# Mutating a helical minibinder against a Hyphomonadaceae ferredoxin

The target is a ferredoxin from Hyphomonadaceae, possibly a single domain of a longer protein. Its site combines helices, strands and loops, with aromatic and aliphatic side chains lying among acidic ones.

Target sequence: MAYRIHIHRRSTHWAKPSEGNITLDEVKALALKYPYLDFVEREERVGIGQCCGGKVCWTDDNILMGFQFAEGQLTADYVDDETVCRALYLAGLLKAKVQGDEGEFYRAGADGVEHYKS

The starting design was a minibinder of 84 residues in three helices.

Starting sequence: MSRETARALARKWVRETKKLLKGETDEGFILFVKLRLLELLDEFLEEAEKSGKSEKELEEELIRYMKENYERIKKEYKELKAKQ

Predicted starting complex, target first:
Amino acid sequence: MAYRIHIHRRSTHWAKPSEGNITLDEVKALALKYPYLDFVEREERVGIGQCCGGKVCWTDDNILMGFQFAEGQLTADYVDDETVCRALYLAGLLKAKVQGDEGEFYRAGADGVEHYKS
Amino acid sequence: MSRETARALARKWVRETKKLLKGETDEGFILFVKLRLLELLDEFLEEAEKSGKSEKELEEELIRYMKENYERIKKEYKELKAKQ
């Protein structure tokens, strides 16, 4: 059972893209501005079609630890403490929220990562 | 400064952060330090761009800058916990 986290600007990560998008241009601009970030263009396959997308990764990391851009949000499939920390940092840069597959939102608290309900 | 040099410095920064946090078990402290040091990396790279210093000079400065700020960040975290 794969657990994922999402960086988004919506009420919840499964809401329609019309509620709010992180744009591909914004993601590419982050990778240009911050030298420790890479944007790796990747074909995102949907059914028999293909769509443009990519991953945001740290330069020292395996691309599997990156954040896939699709449909106005960033998603990480590999989740550990480091990934959550990086998601919180990226969300701050994007004025976005971090939410897990179970609906919990993440934030940095004095005792570490905290969950909250929106 | 070239983008390649900036990326090398950023990779070293990440590795040095791991060294500073070696043996730490307080999850709140670890998160606080990681986020604060990433913010400081941006500042470090901006000043490095302006400096005209060699990559070797910048690597030595990076280590000193991180160690000094780490001590300050530890004090900030203790103050944060005390207000809890």

All structures and binding effects here are model predictions, and experiments might show otherwise.

Binder helix 1 lay against target P35, Y36, D38, T59 and D60. Helix 2 crossed target Y36, C85 and Y89, and helix 3 met the loop holding target A110 and D111. Every mutation was made in the binder, and each mutant was compared with the running best, initially the starting design.

## 1. R7T

R7, in helix 1, formed a salt bridge with target D38, hydrogen-bonded to the backbone of P35 and rested against P35 and T59. The threonine mutant was predicted to bind worse. It could not be placed reliably on the target, but threonine is uncharged and probably too short to replace arginine's polar links.

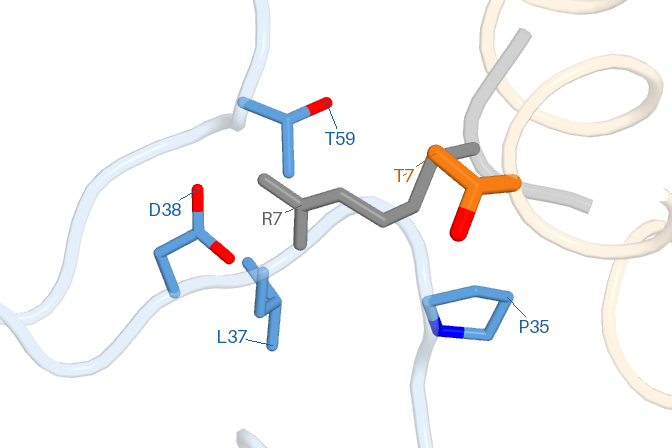
R7T beside target P35, D38 and T59, with the old side chain gray, the new one orange and target residues blue. In every panel, a dashed line is a polar contact in that particular model; the description keeps to bonds found in a majority of the models.

## 2. L35M

L35, in helix 2, lay against target C85 and Y89. Methionine was disfavored by the calculation, and the mutant's position on the target was uncertain. Since both side chains are hydrophobic, the compact, branched shape of leucine may matter here.

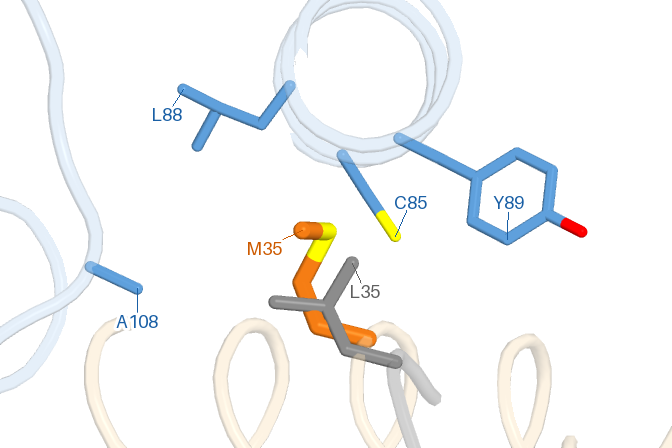
L35M with target C85, L88, Y89 and A108.

## 3. L31F

One turn earlier, L31 nestled among target C85, A108, G112 and V113. Phenylalanine was predicted to be tolerated, with no clear gain, and was not kept. The ring retained those neighbors and added V84 and L88, while binder K34 lost touch with C85. This hydrophobic patch apparently had room for extra bulk without rewarding it.

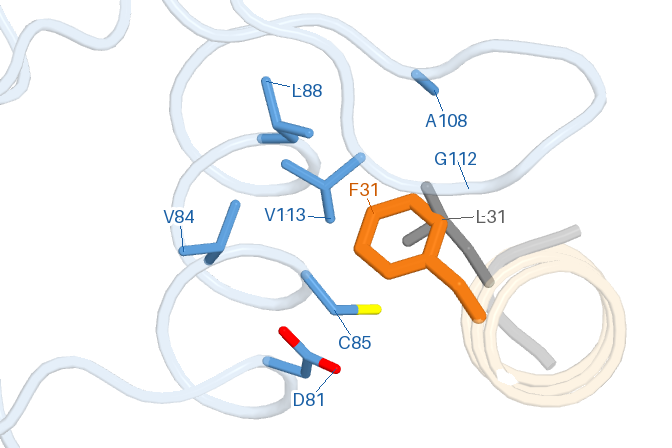
L31F among target V84, C85, L88, A108 and V113.

## 4. L35R

Arginine replaced the leucine that met target C85 and Y89. This mutant was expected to be a far weaker binder. No dependable arrangement emerged, though burying a long, charged side chain against a nonpolar surface would plausibly be costly.

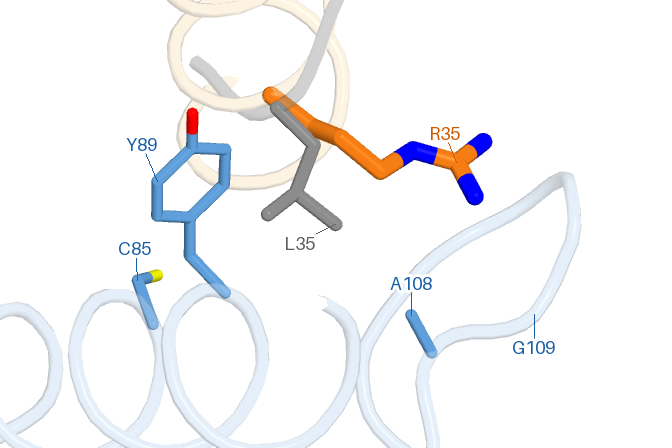
L35R near target C85, Y89 and A108.

## 5. E27V

E27, in helix 2, only grazed target D111 and G112. With valine there, the design was predicted to bind more weakly, and its docking was unclear. Such faint contacts explain little, but an exposed edge position may prefer a polar side chain.

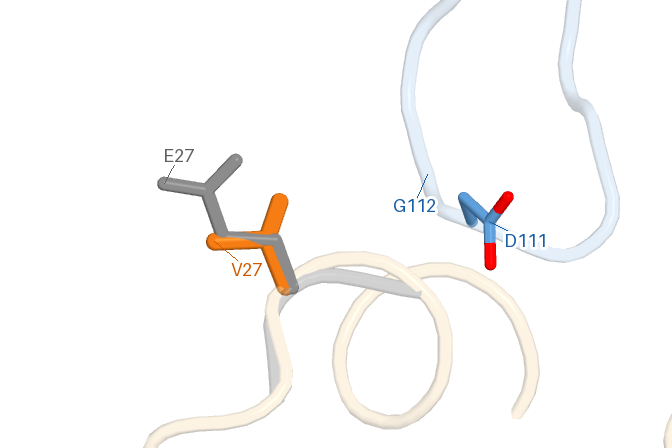
E27V near target D111 and G112, with the mutant laid onto the earlier design's pose.

## 6. R7Y

Tyrosine took the place of the arginine linked to target P35, D38 and T59. The mutation was predicted to be damaging, and left no trustworthy model of the complex. Tyrosine is much larger than threonine but likewise cannot form a salt bridge, suggesting that size does not replace arginine's charge and flexibility.

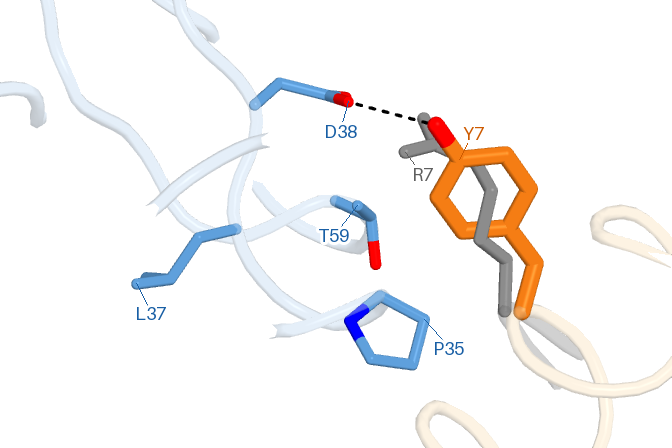
R7Y with target P35, L37, D38 and T59.

## 7. G28Y

G28, in helix 2, lay just within reach of target A110, D111 and G112. The calculation disfavored tyrosine and gave no settled binding mode. Glycine may allow the helix to approach this loop closely, leaving too little space for a ring.

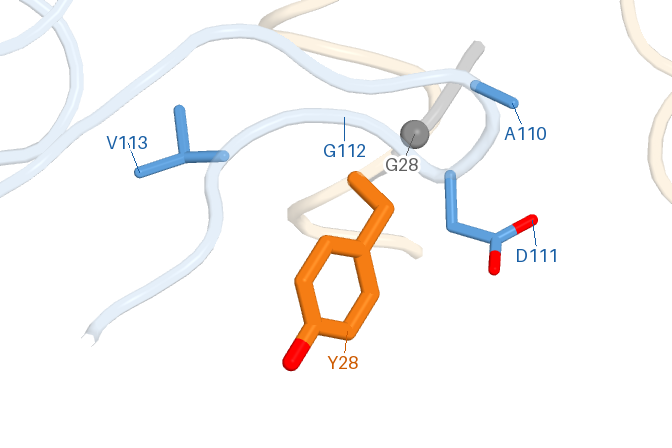
G28Y facing the target loop at A110, D111 and G112.

## 8. L38F

L38, in helix 2, leaned on target Y89. The phenylalanine mutant was predicted to bind better and became the running best. Its ring kept Y89 and also reached W58, probably filling space between these aromatic residues that leucine had left open.

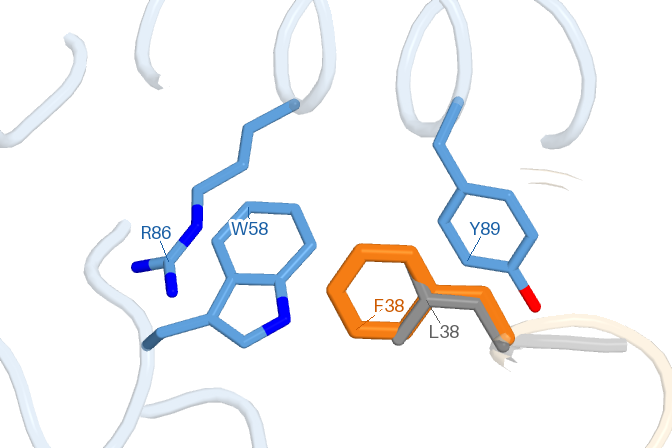
L38F with target W58, R86 and Y89.

## 9. L80F

L80, in helix 3, touched target A110. Phenylalanine was predicted to be advantageous, and joined F38 in the running best. The contact now extended to G109. Glycine and alanine leave a loop's backbone accessible, which may suit a flat ring lying across it.

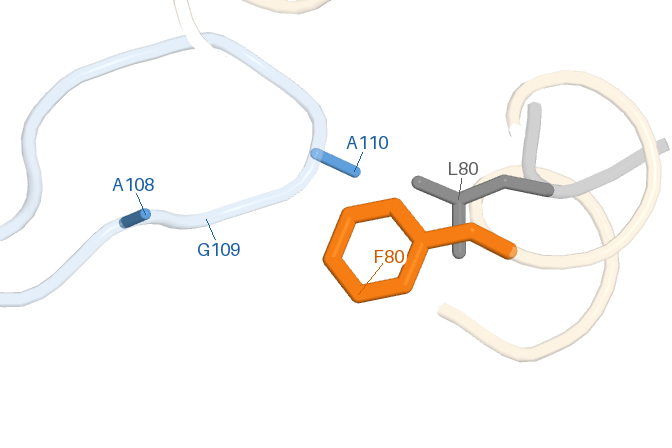
L80F against target A108, G109 and A110.

## 10. V14F

V14, in helix 1, rested against target D60. With phenylalanine, the design was predicted to bind far more tightly, and the mutation was carried forward with F38 and F80. F14 stayed beside D60 and also met Y36, already a neighbor of binder A10, L41 and D42. The ring probably completed the packing around this tyrosine.

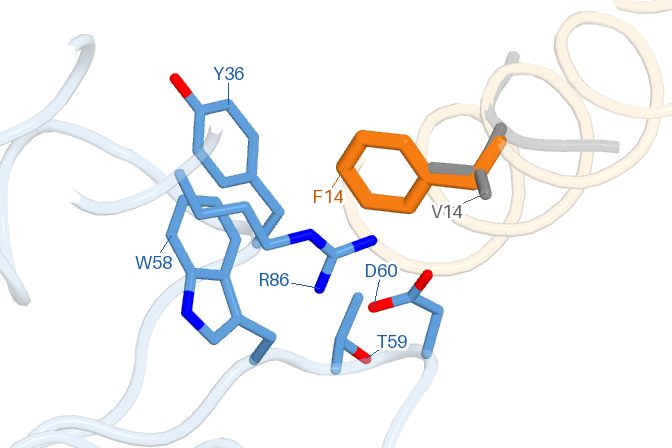
V14F with target Y36, W58 and D60.

## 11. A10Q

A10, in helix 1, sat against target Y36. Glutamine was strongly disfavored by the calculation. It still touched Y36 and formed its own hydrogen bond to T59, but binder R7 and R11 lost theirs to that residue, and R11 no longer packed against it. The longer side chain seems to have displaced more useful interactions than it supplied.

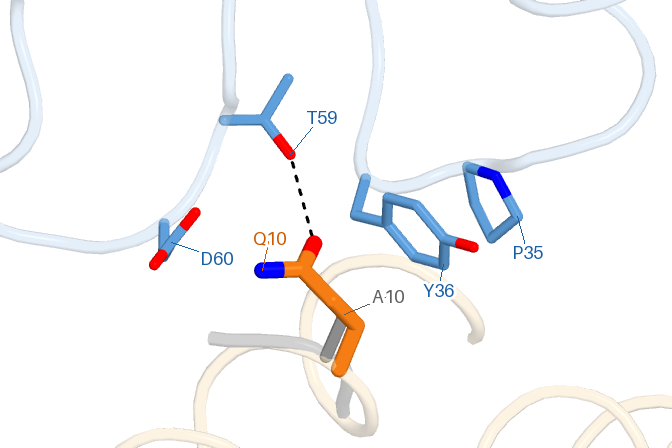
A10Q near target P35, Y36 and T59.

## 12. E27Q

Glutamine replaced the glutamate that skimmed target D111 and G112. Predicted binding was essentially unchanged, so E27 stayed. Q27 remained peripheral, brushing those residues and D81. The negative charge appeared dispensable when size and polarity were preserved.

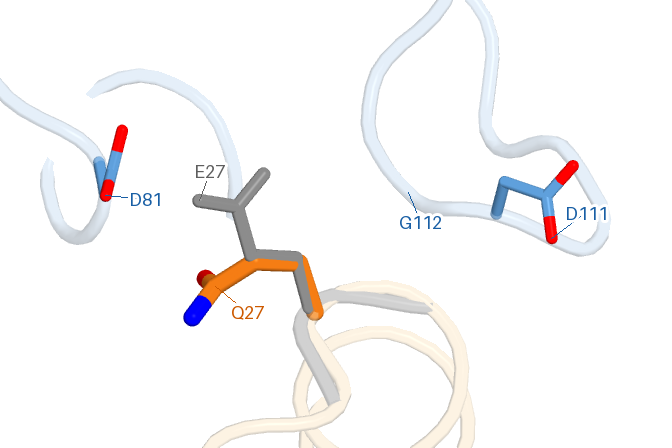
E27Q near target D81, D111 and G112.

## 13. E27F

The same glutamate, at the fringe of target D111 and G112, was changed to phenylalanine. The mutant was expected to be a weaker binder. The ring scarcely reached D81, D111 and G112, although elsewhere binder F14 picked up target W58. Together with valine and glutamine, this suggested that a hydrophobic group gains little at this acidic rim and a polar one fits better.

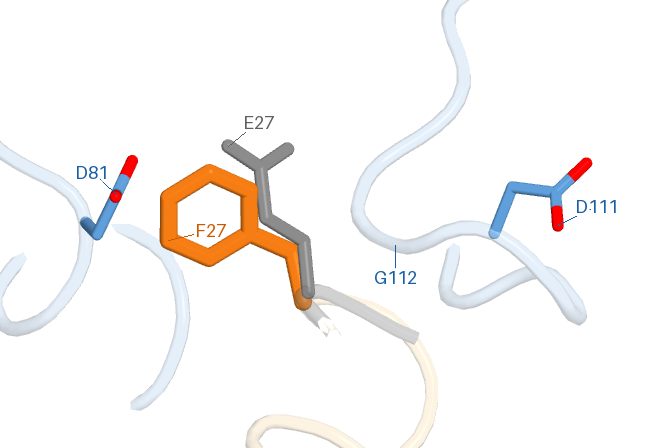
F27, from the E27F mutation, beside target D81, D111 and G112.

## 14. D42H

D42, in helix 2, hydrogen-bonded to target Y36 and Y89 and lay against Y34 and Y36. The histidine mutant was predicted to bind about equally well and was not adopted. H42 gave up the hydrogen bonds and rested on K33 and Y34. The new packing may have offset the loss, or those bonds may have contributed little over bonds to water.

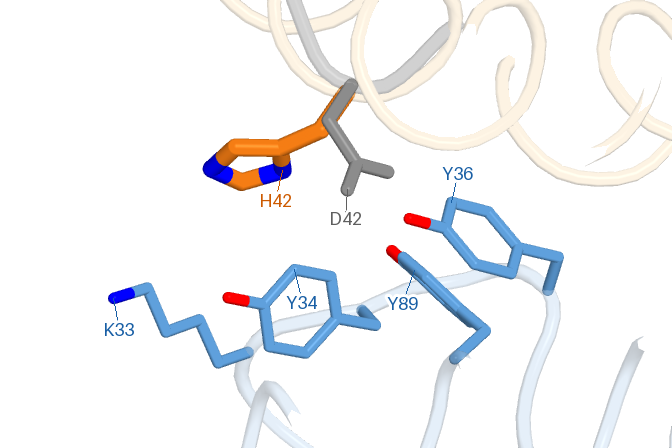
D42H with target K33, Y34, Y36 and Y89.

## 15. L35D

Aspartate replaced the leucine against target C85 and Y89. This mutation was predicted to be severely damaging. D35 held no lasting contact with the target. Binder F38 lost target R86 and F80 lost G109, though F14 gained W58. As with arginine, charge seemed unwelcome on this nonpolar surface, and the smaller predicted penalty for methionine suggested that shape counted too.

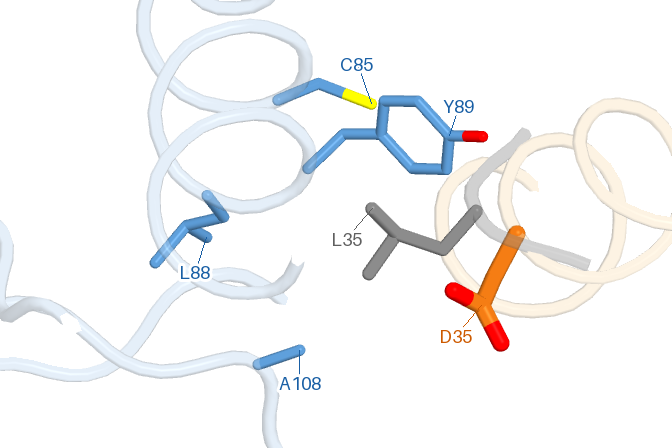
L35D near target C85, L88 and Y89.

## 16. L31A

L31, surrounded by target C85, A108, G112 and V113, was shortened to alanine. The mutant was predicted to bind worse. A31 reached only G112, and binder K34 lost target C85. In helix 3, Y77 lost its hydrogen bond to the backbone of target A110, and K81 its salt bridge with D111. F14 again gained W58. Given that phenylalanine was tolerated, position 31 probably needs enough hydrophobic bulk to fill the patch and steady neighboring contacts.

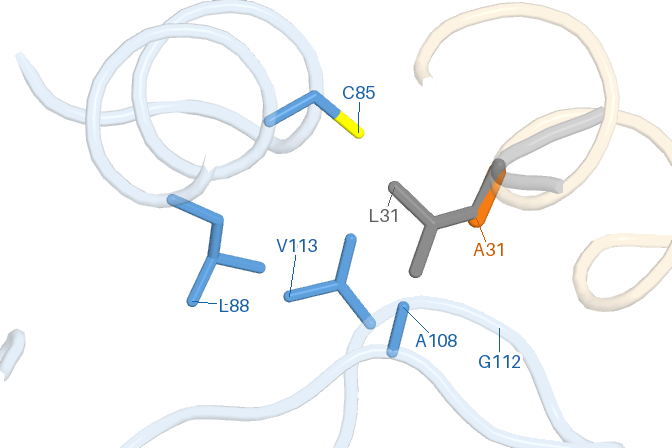
L31A among target C85, A108, G112 and V113.

## The final design

The best design overall combined V14F, L38F and L80F. It was predicted to bind far better than the starting design, with a confidently modelled interface.

Final sequence: MSRETARALARKWFRETKKLLKGETDEGFILFVKLRLFELLDEFLEEAEKSGKSEKELEEELIRYMKENYERIKKEYKEFKAKQ

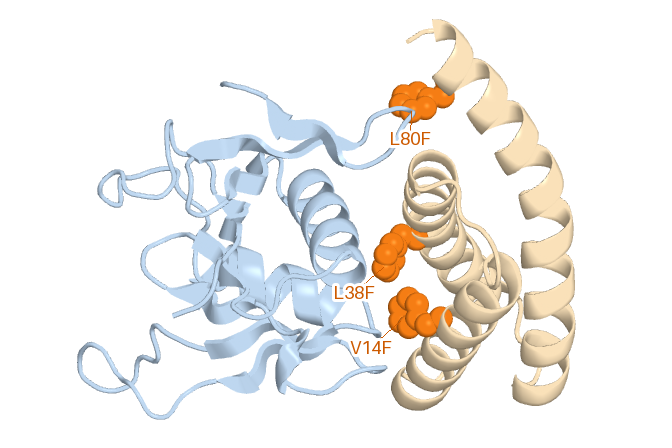
The final complex, with the target pale blue, the binder pale orange and the side chains that differ from the start as orange spheres.

## What this target wants from a binder

The predictions favor aromatic rings where they can extend existing packing: binder F14 against target Y36 and D60, F38 against W58, R86 and Y89, and F80 over G109 and A110. Position 14 gave the largest predicted gain. Around target C85, they favor leucine at binder position 35 and a large hydrophobic residue, leucine or phenylalanine, at 31.

They also favor keeping binder R7 paired with target D38, small residues at binder positions 10 and 28, and a polar residue at 27. Position 42 accepted either aspartate or histidine. The salt bridges from binder R3, K34 and K81 to target D38, E82 and D111, respectively, were present in the final model, but those positions were never mutated.

The calculations argue most strongly against a charge at binder position 35 and glutamine at 10. They also disfavor methionine at 35, threonine or tyrosine at 7, alanine at 31, tyrosine at 28 and hydrophobic residues at 27.